The binder covers a patch of helices and loops on the small ribosomal subunit protein bS6m of Phaeosphaeria nodorum, where charged side chains lie beside an exposed leucine and proline. Every structure and binding outcome here comes from computation, with nothing measured.

Target: MLYEMIGVVRPGRLSEVKEIAKTAGNIILSQQGVVRGYSNWGTFLLPKPAKKLQSTHHYGHHFIMRFDASARAQHALRRTMSLDPRLIRYSVVKMGEKFEHIKDVPGVAKFR

Starting nanobody: EVQLVESGGGLVQAGGSLRLSCVASGITISGNTLAWYRQPPGNERDWVATIDDDETAYADSVKGRFTVSRDNAKNTLYLQMNSLEPEDTATYYCWDFNAEIWGQGTLVTVSS

A model of the two together, with the target as the first chain:
Amino acid sequence: MLYEMIGVVRPGRLSEVKEIAKTAGNIILSQQGVVRGYSNWGTFLLPKPAKKLQSTHHYGHHFIMRFDASARAQHALRRTMSLDPRLIRYSVVKMGEKFEHIKDVPGVAKFR
Amino acid sequence: EVQLVESGGGLVQAGGSLRLSCVASGITISGNTLAWYRQPPGNERDWVATIDDDETAYADSVKGRFTVSRDNAKNTLYLQMNSLEPEDTATYYCWDFNAEIWGQGTLVTVSS
Repeated sequence: MLYEMIGVVRPGRLSEVKEIAKTAGNIILSQQGVVRGYSNWGTFLLPKPAKKLQSTHHYGHHFIMRFDASARAQHALRRTMSLDPRLIRYSVVKMGEKFEHIKDVPGVAKFR
Repeated sequence: EVQLVESGGGLVQAGGSLRLSCVASGITISGNTLAWYRQPPGNERDWVATIDDDETAYADSVKGRFTVSRDNAKNTLYLQMNSLEPEDTATYYCWDFNAEIWGQGTLVTVSS
């Protein structure tokens, strides 16, 4: 299965972007998947502001990872990404079969 | 009144271990998403670990050395810190994503 992950990280901390991208790739590799590559889109304005840790973010650093993995491997990716609050938003899209989309990182909004 | 109170910090030599506690009062932590953060001297707060039910995630800098856990009966969140390094020196805070509150922090100093 071919998937695409889009991650949106709070701006101004390139080391966090690199760390999150590496973690995402390592999850896929550890489940015998293949990372095809990354794209760094940089920081730009969010269509809707994101609220995290009592702060509102109007900008986010966007990166893309394209990968081949089992459904199990991409679910493992989603679980870990959902627990990382440095990601203010992410989505995983299945290419060539079924469109799947995760818009927001769970957390406070999940229980409001 | 809702409060989180951290304890267990102190001075420890590199390679040593500490266990931090975060006791909640005025709320029940069962079912909540909880996290540890740390603030090194002169820096911003950095994410360390998240726990939601039995699922955990860790920042790369602490993976394999730190373990987050909780005891719902004692209404307490824990952070077991092993193989401590001087770079782990920080004030450690707990955060409840559902209640949107910080603890007061506990200082950890790791000497070389």

Numbering runs sequentially along each chain, not by an antibody scheme. All mutations are in the binder, and each mutant is compared with its parent, the best design so far.

Would N32→D in CDR1 and A57→H in CDR2 strengthen the binder's predicted grip?

Result: No, they weaken it greatly. N32 has no lasting target contact, while A57 rests against target L83. The mutant cannot be placed reliably, so neither mutation can be singled out.

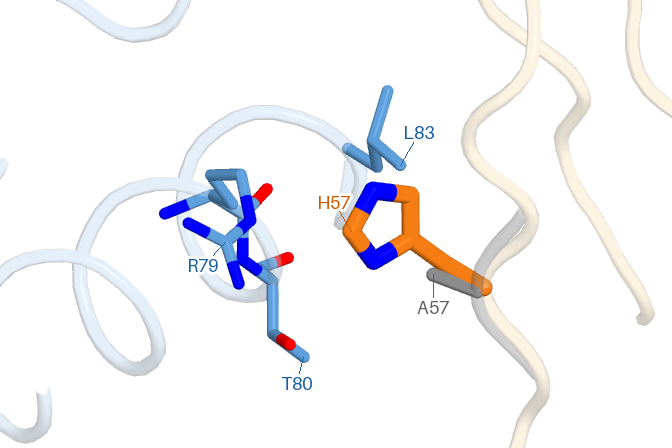
A57→H overlaid on the parent's pose near target R79, T80 and L83, with the old side chain gray, the new one orange and the target blue. Throughout, dashed lines are the polar contacts of just the one model drawn; the text follows the consensus of the predictions, so the two can differ.

Is the mutant with G31→D in CDR1 and D52→Q in CDR2 predicted to bind more tightly or more loosely?

Result: Far more loosely, with no dependable pose. G31 makes no regular contact and D52 only grazes target L83, so the contacts leave the loss unexplained.

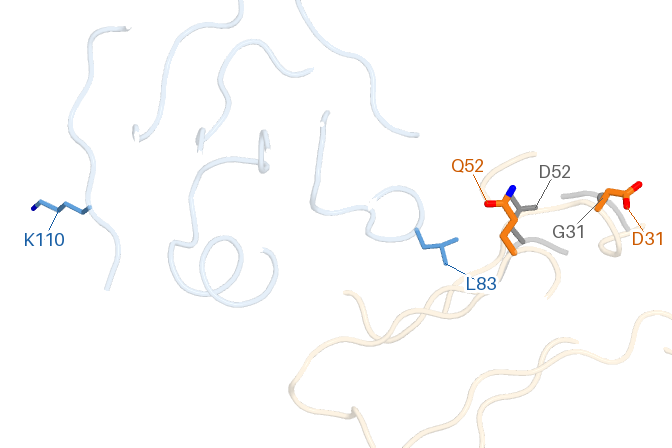
D52→Q and G31→D, with target L83 and K110.

What happens to predicted affinity when D52→H, E55→V and A59→R enter CDR2?

Result: It rises. V55 keeps the glutamate's contact with target R79 and adds L83, plausibly a good match for its nonpolar side chain. H52 still only brushes L83. The gain comes despite R59 lying near the like-charged target R86 and binder E100 losing a backbone hydrogen bond to target Q54. No single mutation can take credit, and all three pass into the new parent.

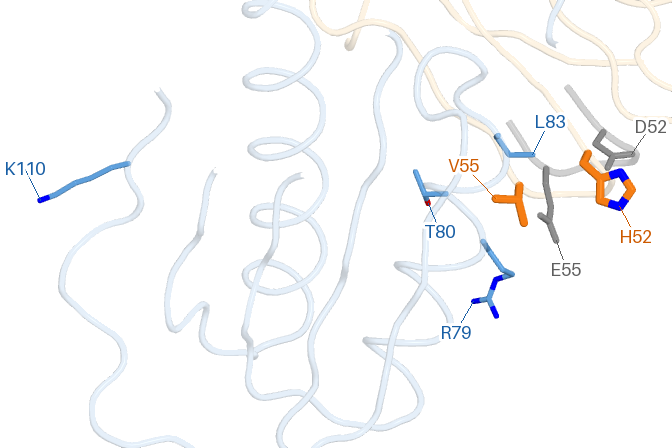
E55→V and D52→H, with target R79, T80 and L83.

Is predicted binding increased, decreased or unchanged by T50→V, V55→A and T56→D in CDR2?

Result: Sharply decreased, with no reliable placement. T50 hydrogen-bonds to the backbone of target L83, which valine's side chain cannot do. Alanine offers R79 and L83 less surface, and aspartate puts a charge where T56 skims target T80 and L83. Any of these could contribute.

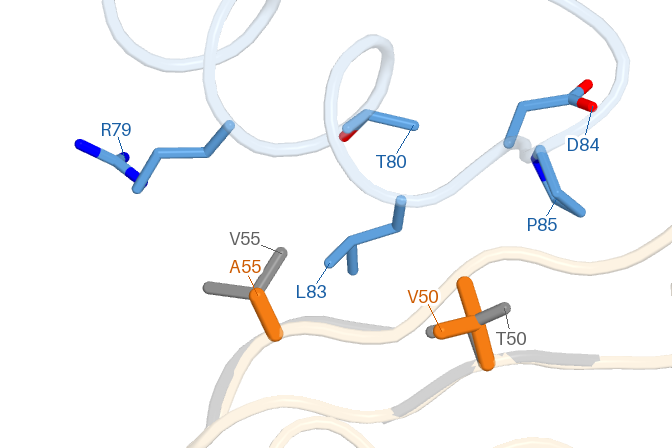
V55→A and T50→V overlaid on the parent's pose, near target R79, L83 and P85.

What do T50→S and Y58→D in CDR2 do to predicted affinity?

Result: They raise it. Serine retains a hydroxyl, the bond to target L83's backbone and the packing against that residue. D58 lightly meets target E19, where tyrosine had no consistent contact. Binder framework residue D46 switches its salt bridge from target R13 to R10. These small shifts do not clearly explain the gain, but both mutations are carried forward.

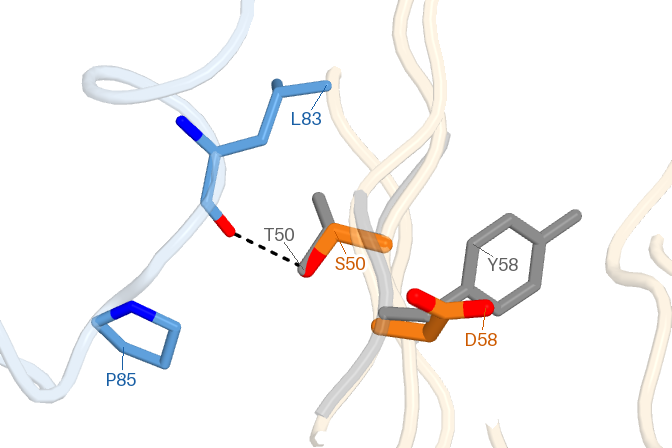
T50→S and Y58→D, with target L83 and P85.

Should the mutant with H52→D and A57→H in CDR2 bind better or worse in the model?

Result: Better. Where alanine reached only target L83, H57 lies against T23, T80, L83 and D84 and hydrogen-bonds to D84. Its polar ring seems to fill space that alanine left empty. The restored D52 grazes target R79 as well as L83. Binder R59 gains a salt bridge to target E16, and binder D46 regains target R13.

Both mutations join the parent. H57 also appears in the first mutant, so its setting or accompanying mutation evidently matters.

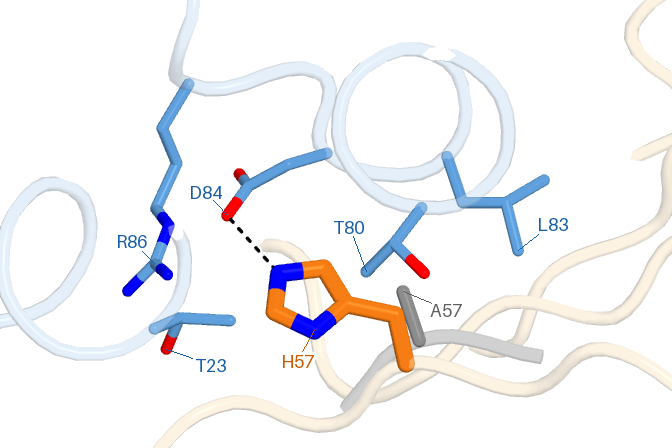
A57→H, with target T23, T80, L83 and D84.

Would I51→M, T56→D and R59→K in CDR2 tighten the predicted grip?

Result: No, it becomes far weaker, and the pose is uncertain. I51 and T56 sit at the fringe of target L83. Lysine keeps R59's charge but may not reproduce its bridge to target E16.

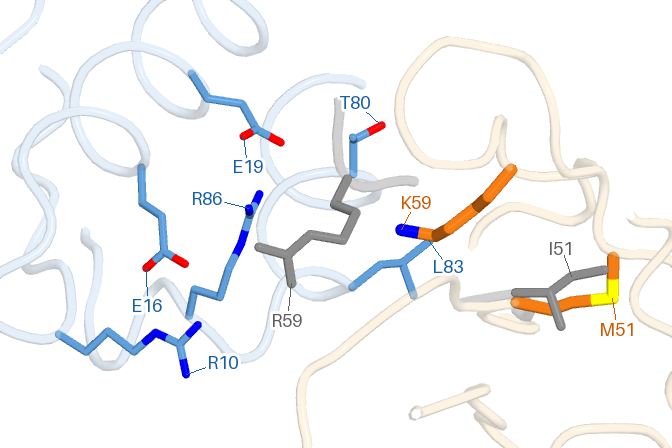
R59→K and I51→M overlaid on the parent's pose, near target R10, E16, L83 and R86.

With T56→A in CDR2 and F97→W in CDR3, is binding expected to be tighter or looser?

Result: Much looser, with no convincing docked position. T56 only skims target L83, and F97 only skims P85. Losing a hydroxyl or enlarging a ring might disturb the loops, but such light contacts settle nothing.

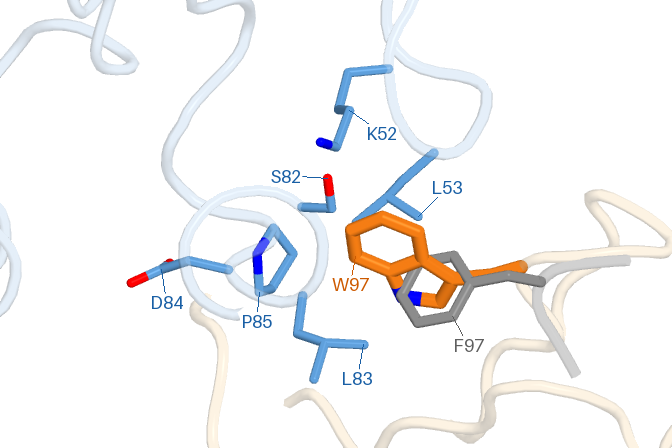
F97→W, with target L53, L83 and P85.

How does computed affinity respond to V55→I and R59→D in CDR2 plus F97→D in CDR3?

Result: It falls steeply, and the binder's position is unresolved. Isoleucine adds bulk where V55 meets target R79 and L83. D59 would replace the attraction to target E16 with repulsion, and D97 would put a charge by the nonpolar target P85.

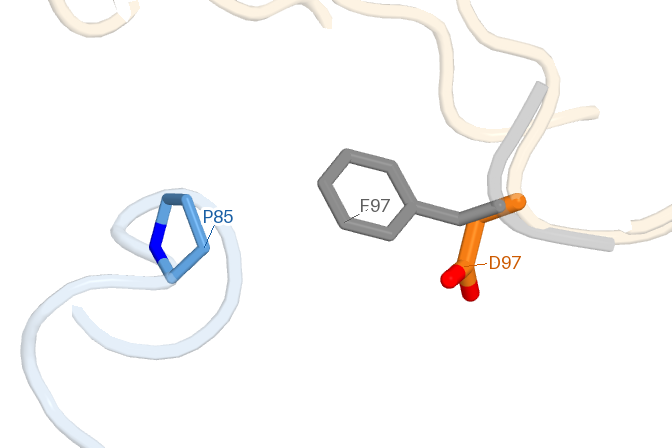
F97→D overlaid on the parent's pose, beside target P85.

Do S50→T, T56→S and R59→A in CDR2 increase predicted binding, decrease it or leave it unchanged?

Result: They decrease it. Positions 50 and 56 keep their contacts with target L83. A59 only brushes target E19 and R86 and gives up the E16 salt bridge, while binder D46 loses target R10. Those lost pairings may outweigh relief from R59's repulsion by target R10 and R86.

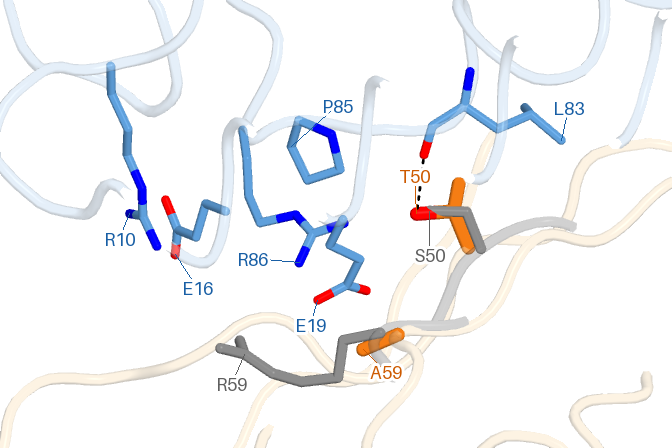
R59→A and S50→T, with target E16, L83 and R86.

What do I51→P and D58→P in CDR2 do to modelled affinity?

Result: They lower it greatly, leaving no trustworthy pose. I51 and D58 make only glancing contact with target L83 and E19, respectively. Proline restricts the backbone and removes its amide hydrogen, so CDR2 may be distorted.

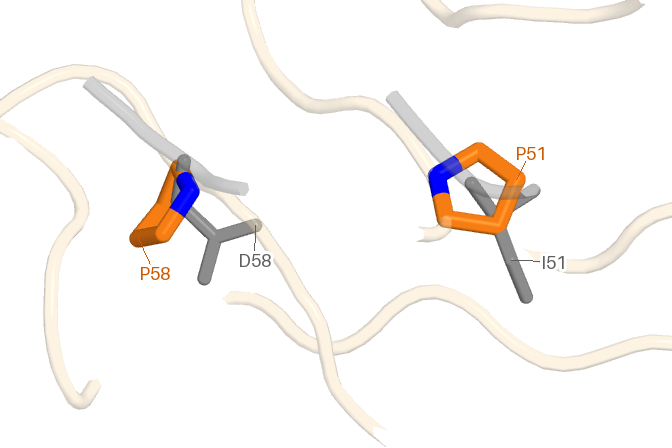
D58→P and I51→P overlaid on the parent's pose, with no target residue close enough to draw.

Is binding predicted to be better or worse with T33→G in CDR1, S50→T in CDR2 and F97→L in CDR3?

Result: Worse. G33 and L97 lose their predecessors' light contacts with target L83 and P85, respectively, and binder D46 loses its bridge to target R13. T50 keeps the backbone hydrogen bond. The smaller side chains may leave the interface's edge less well filled.

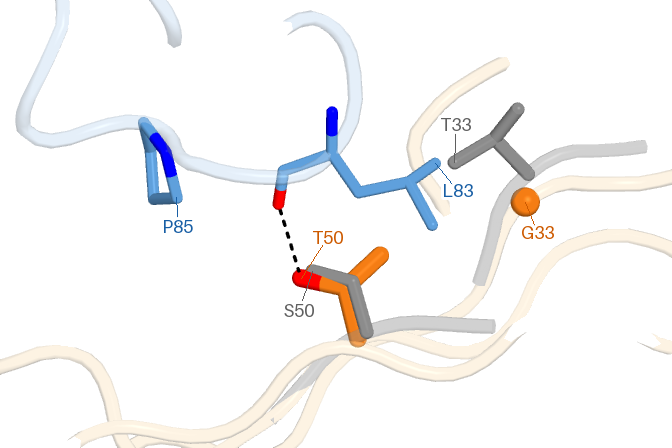
S50→T and T33→G, with target L83 and P85.

Would T33→L in CDR1 and S50→W in CDR2 strengthen the computed grip?

Result: No, they weaken it severely, and no clear pose emerges. Both add bulk beside target L83, which T33 only grazes. Tryptophan also removes the hydroxyl that bonds to L83's backbone and probably crowds the site.

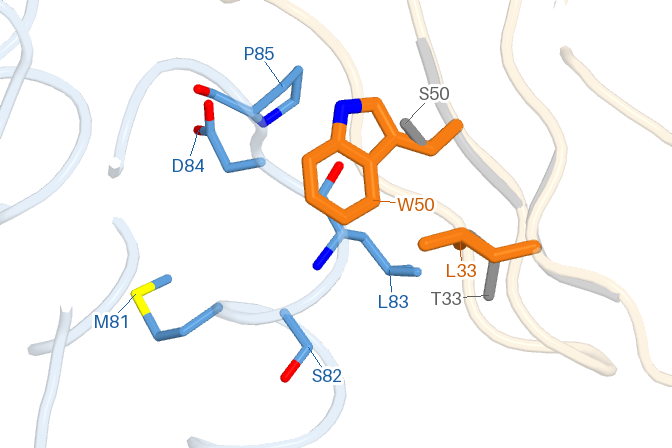
S50→W and T33→L overlaid on the parent's pose, near target S82, L83 and P85.

Is the mutant with S50→T and H57→E in CDR2 expected to bind more tightly or more loosely?

Result: Far more loosely, without a reliable pose. Threonine preserves the bond to target L83 in other mutants, so suspicion falls on E57. It trades histidine's packing and hydrogen bond for a negative charge beside target D84.

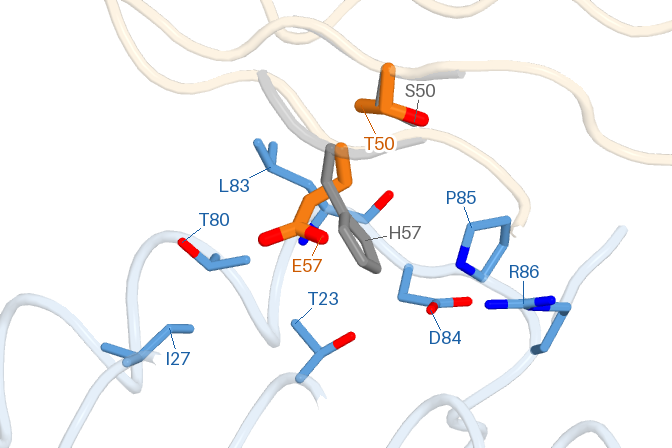
H57→E and S50→T overlaid on the parent's pose, near target T23, L83 and D84.

What happens to predicted affinity with I51→F, V55→Q and R59→K in CDR2?

Result: It drops a long way, and the docking is uncertain. Phenylalanine enlarges a residue at the margin of target L83, glutamine makes V55's contact with R79 and L83 more polar, and lysine alters target E16's partner. Their effects cannot be separated.

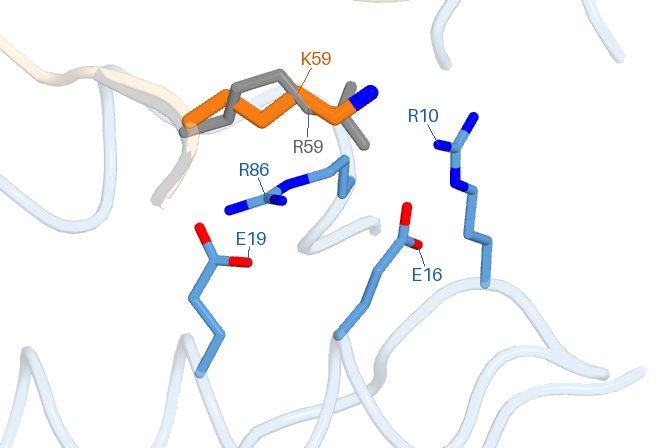
R59→K overlaid on the parent's pose, near target R10, E16 and R86.

Is modelled binding increased, decreased or unchanged by T33→F in CDR1 with S50→T and D52→L in CDR2?

Result: Greatly decreased. L52 now packs against target L83 but no longer grazes R79. F33 brushes target S82 as well as L83, and T50 keeps its hydrogen bond. Binder R59, however, loses its bridge to target E16, suggesting that the added bulk shifts the fit.

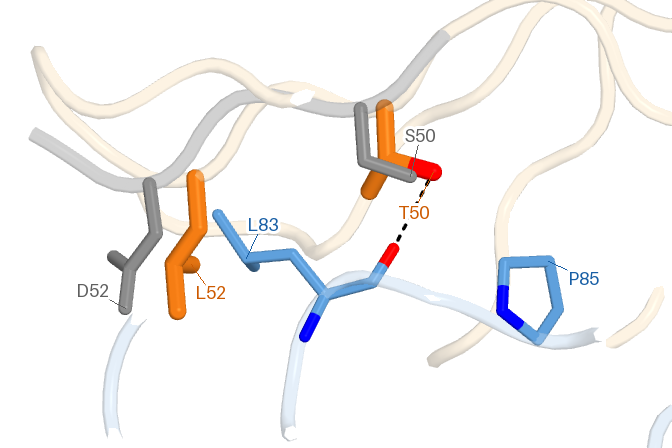
S50→T and D52→L, with target L83 and P85.

What do S50→T and H57→D in CDR2 do to predicted affinity?

Result: They lower it sharply, with no settled placement. Threonine can still bond to target L83, but aspartate lacks the ring that meets target T23, T80 and L83. Like glutamate, it probably repels target D84.

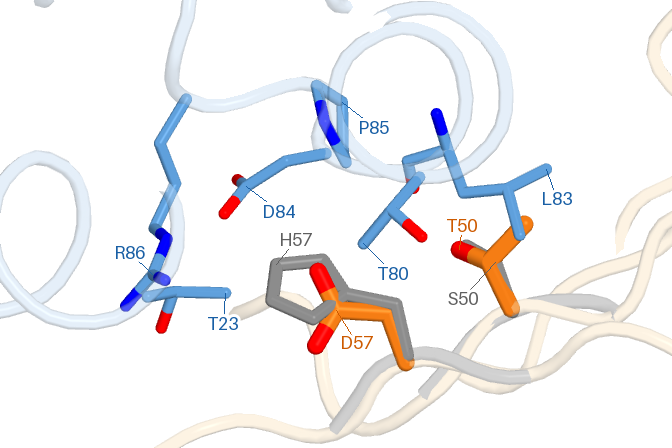
H57→D and S50→T overlaid on the parent's pose, near target T80, L83 and D84.

The best design is the sixth mutant, carrying T50→S, E55→V, A57→H, Y58→D and A59→R relative to the start. It is predicted to bind far better than the starting nanobody, with moderate confidence in its interface.

Final sequence: EVQLVESGGGLVQAGGSLRLSCVASGITISGNTLAWYRQPPGNERDWVASIDDDVTHDRDSVKGRFTVSRDNAKNTLYLQMNSLEPEDTATYYCWDFNAEIWGQGTLVTVSS

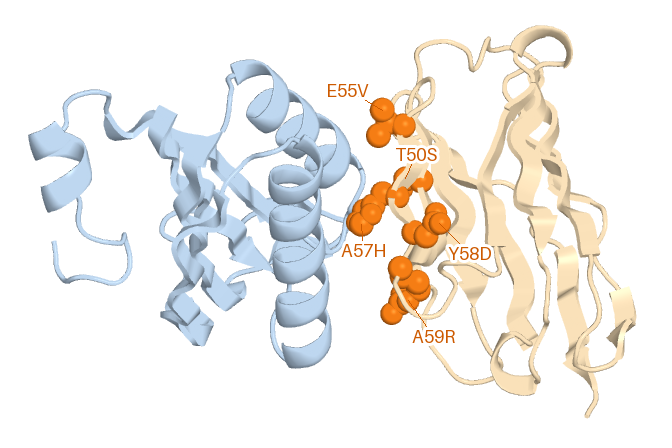
The final complex, with the target pale blue, the binder pale orange and the changed side chains as orange spheres.

The predictions favor a CDR2 fitted closely around target L83, though every mutant combines mutations, so individual preferences remain inferences. Binder position 50 suits a small hydroxyl side chain that bonds to L83's backbone, with serine in the best design. Position 55 suits valine against target R79 and L83, and position 57 suits histidine reaching target T23, T80 and D84.

Around this core, the favored design pairs binder R59 with target E16, D46 with R10 and R13, D53 with R79, and D60 with K22. Its aromatic residues also contribute contacts: binder W47 covers target D84, P85 and R86, Y37 meets L53, and W95 and W102 meet Q54.

The predictions argue against acids at binder position 57, bulk or a missing hydroxyl at 50, prolines at 51 and 58, and replacing R59. Light contact is no guarantee of tolerance either, since every mutant that alters binder T33, I51, T56 or F97 is predicted to bind worse than its parent.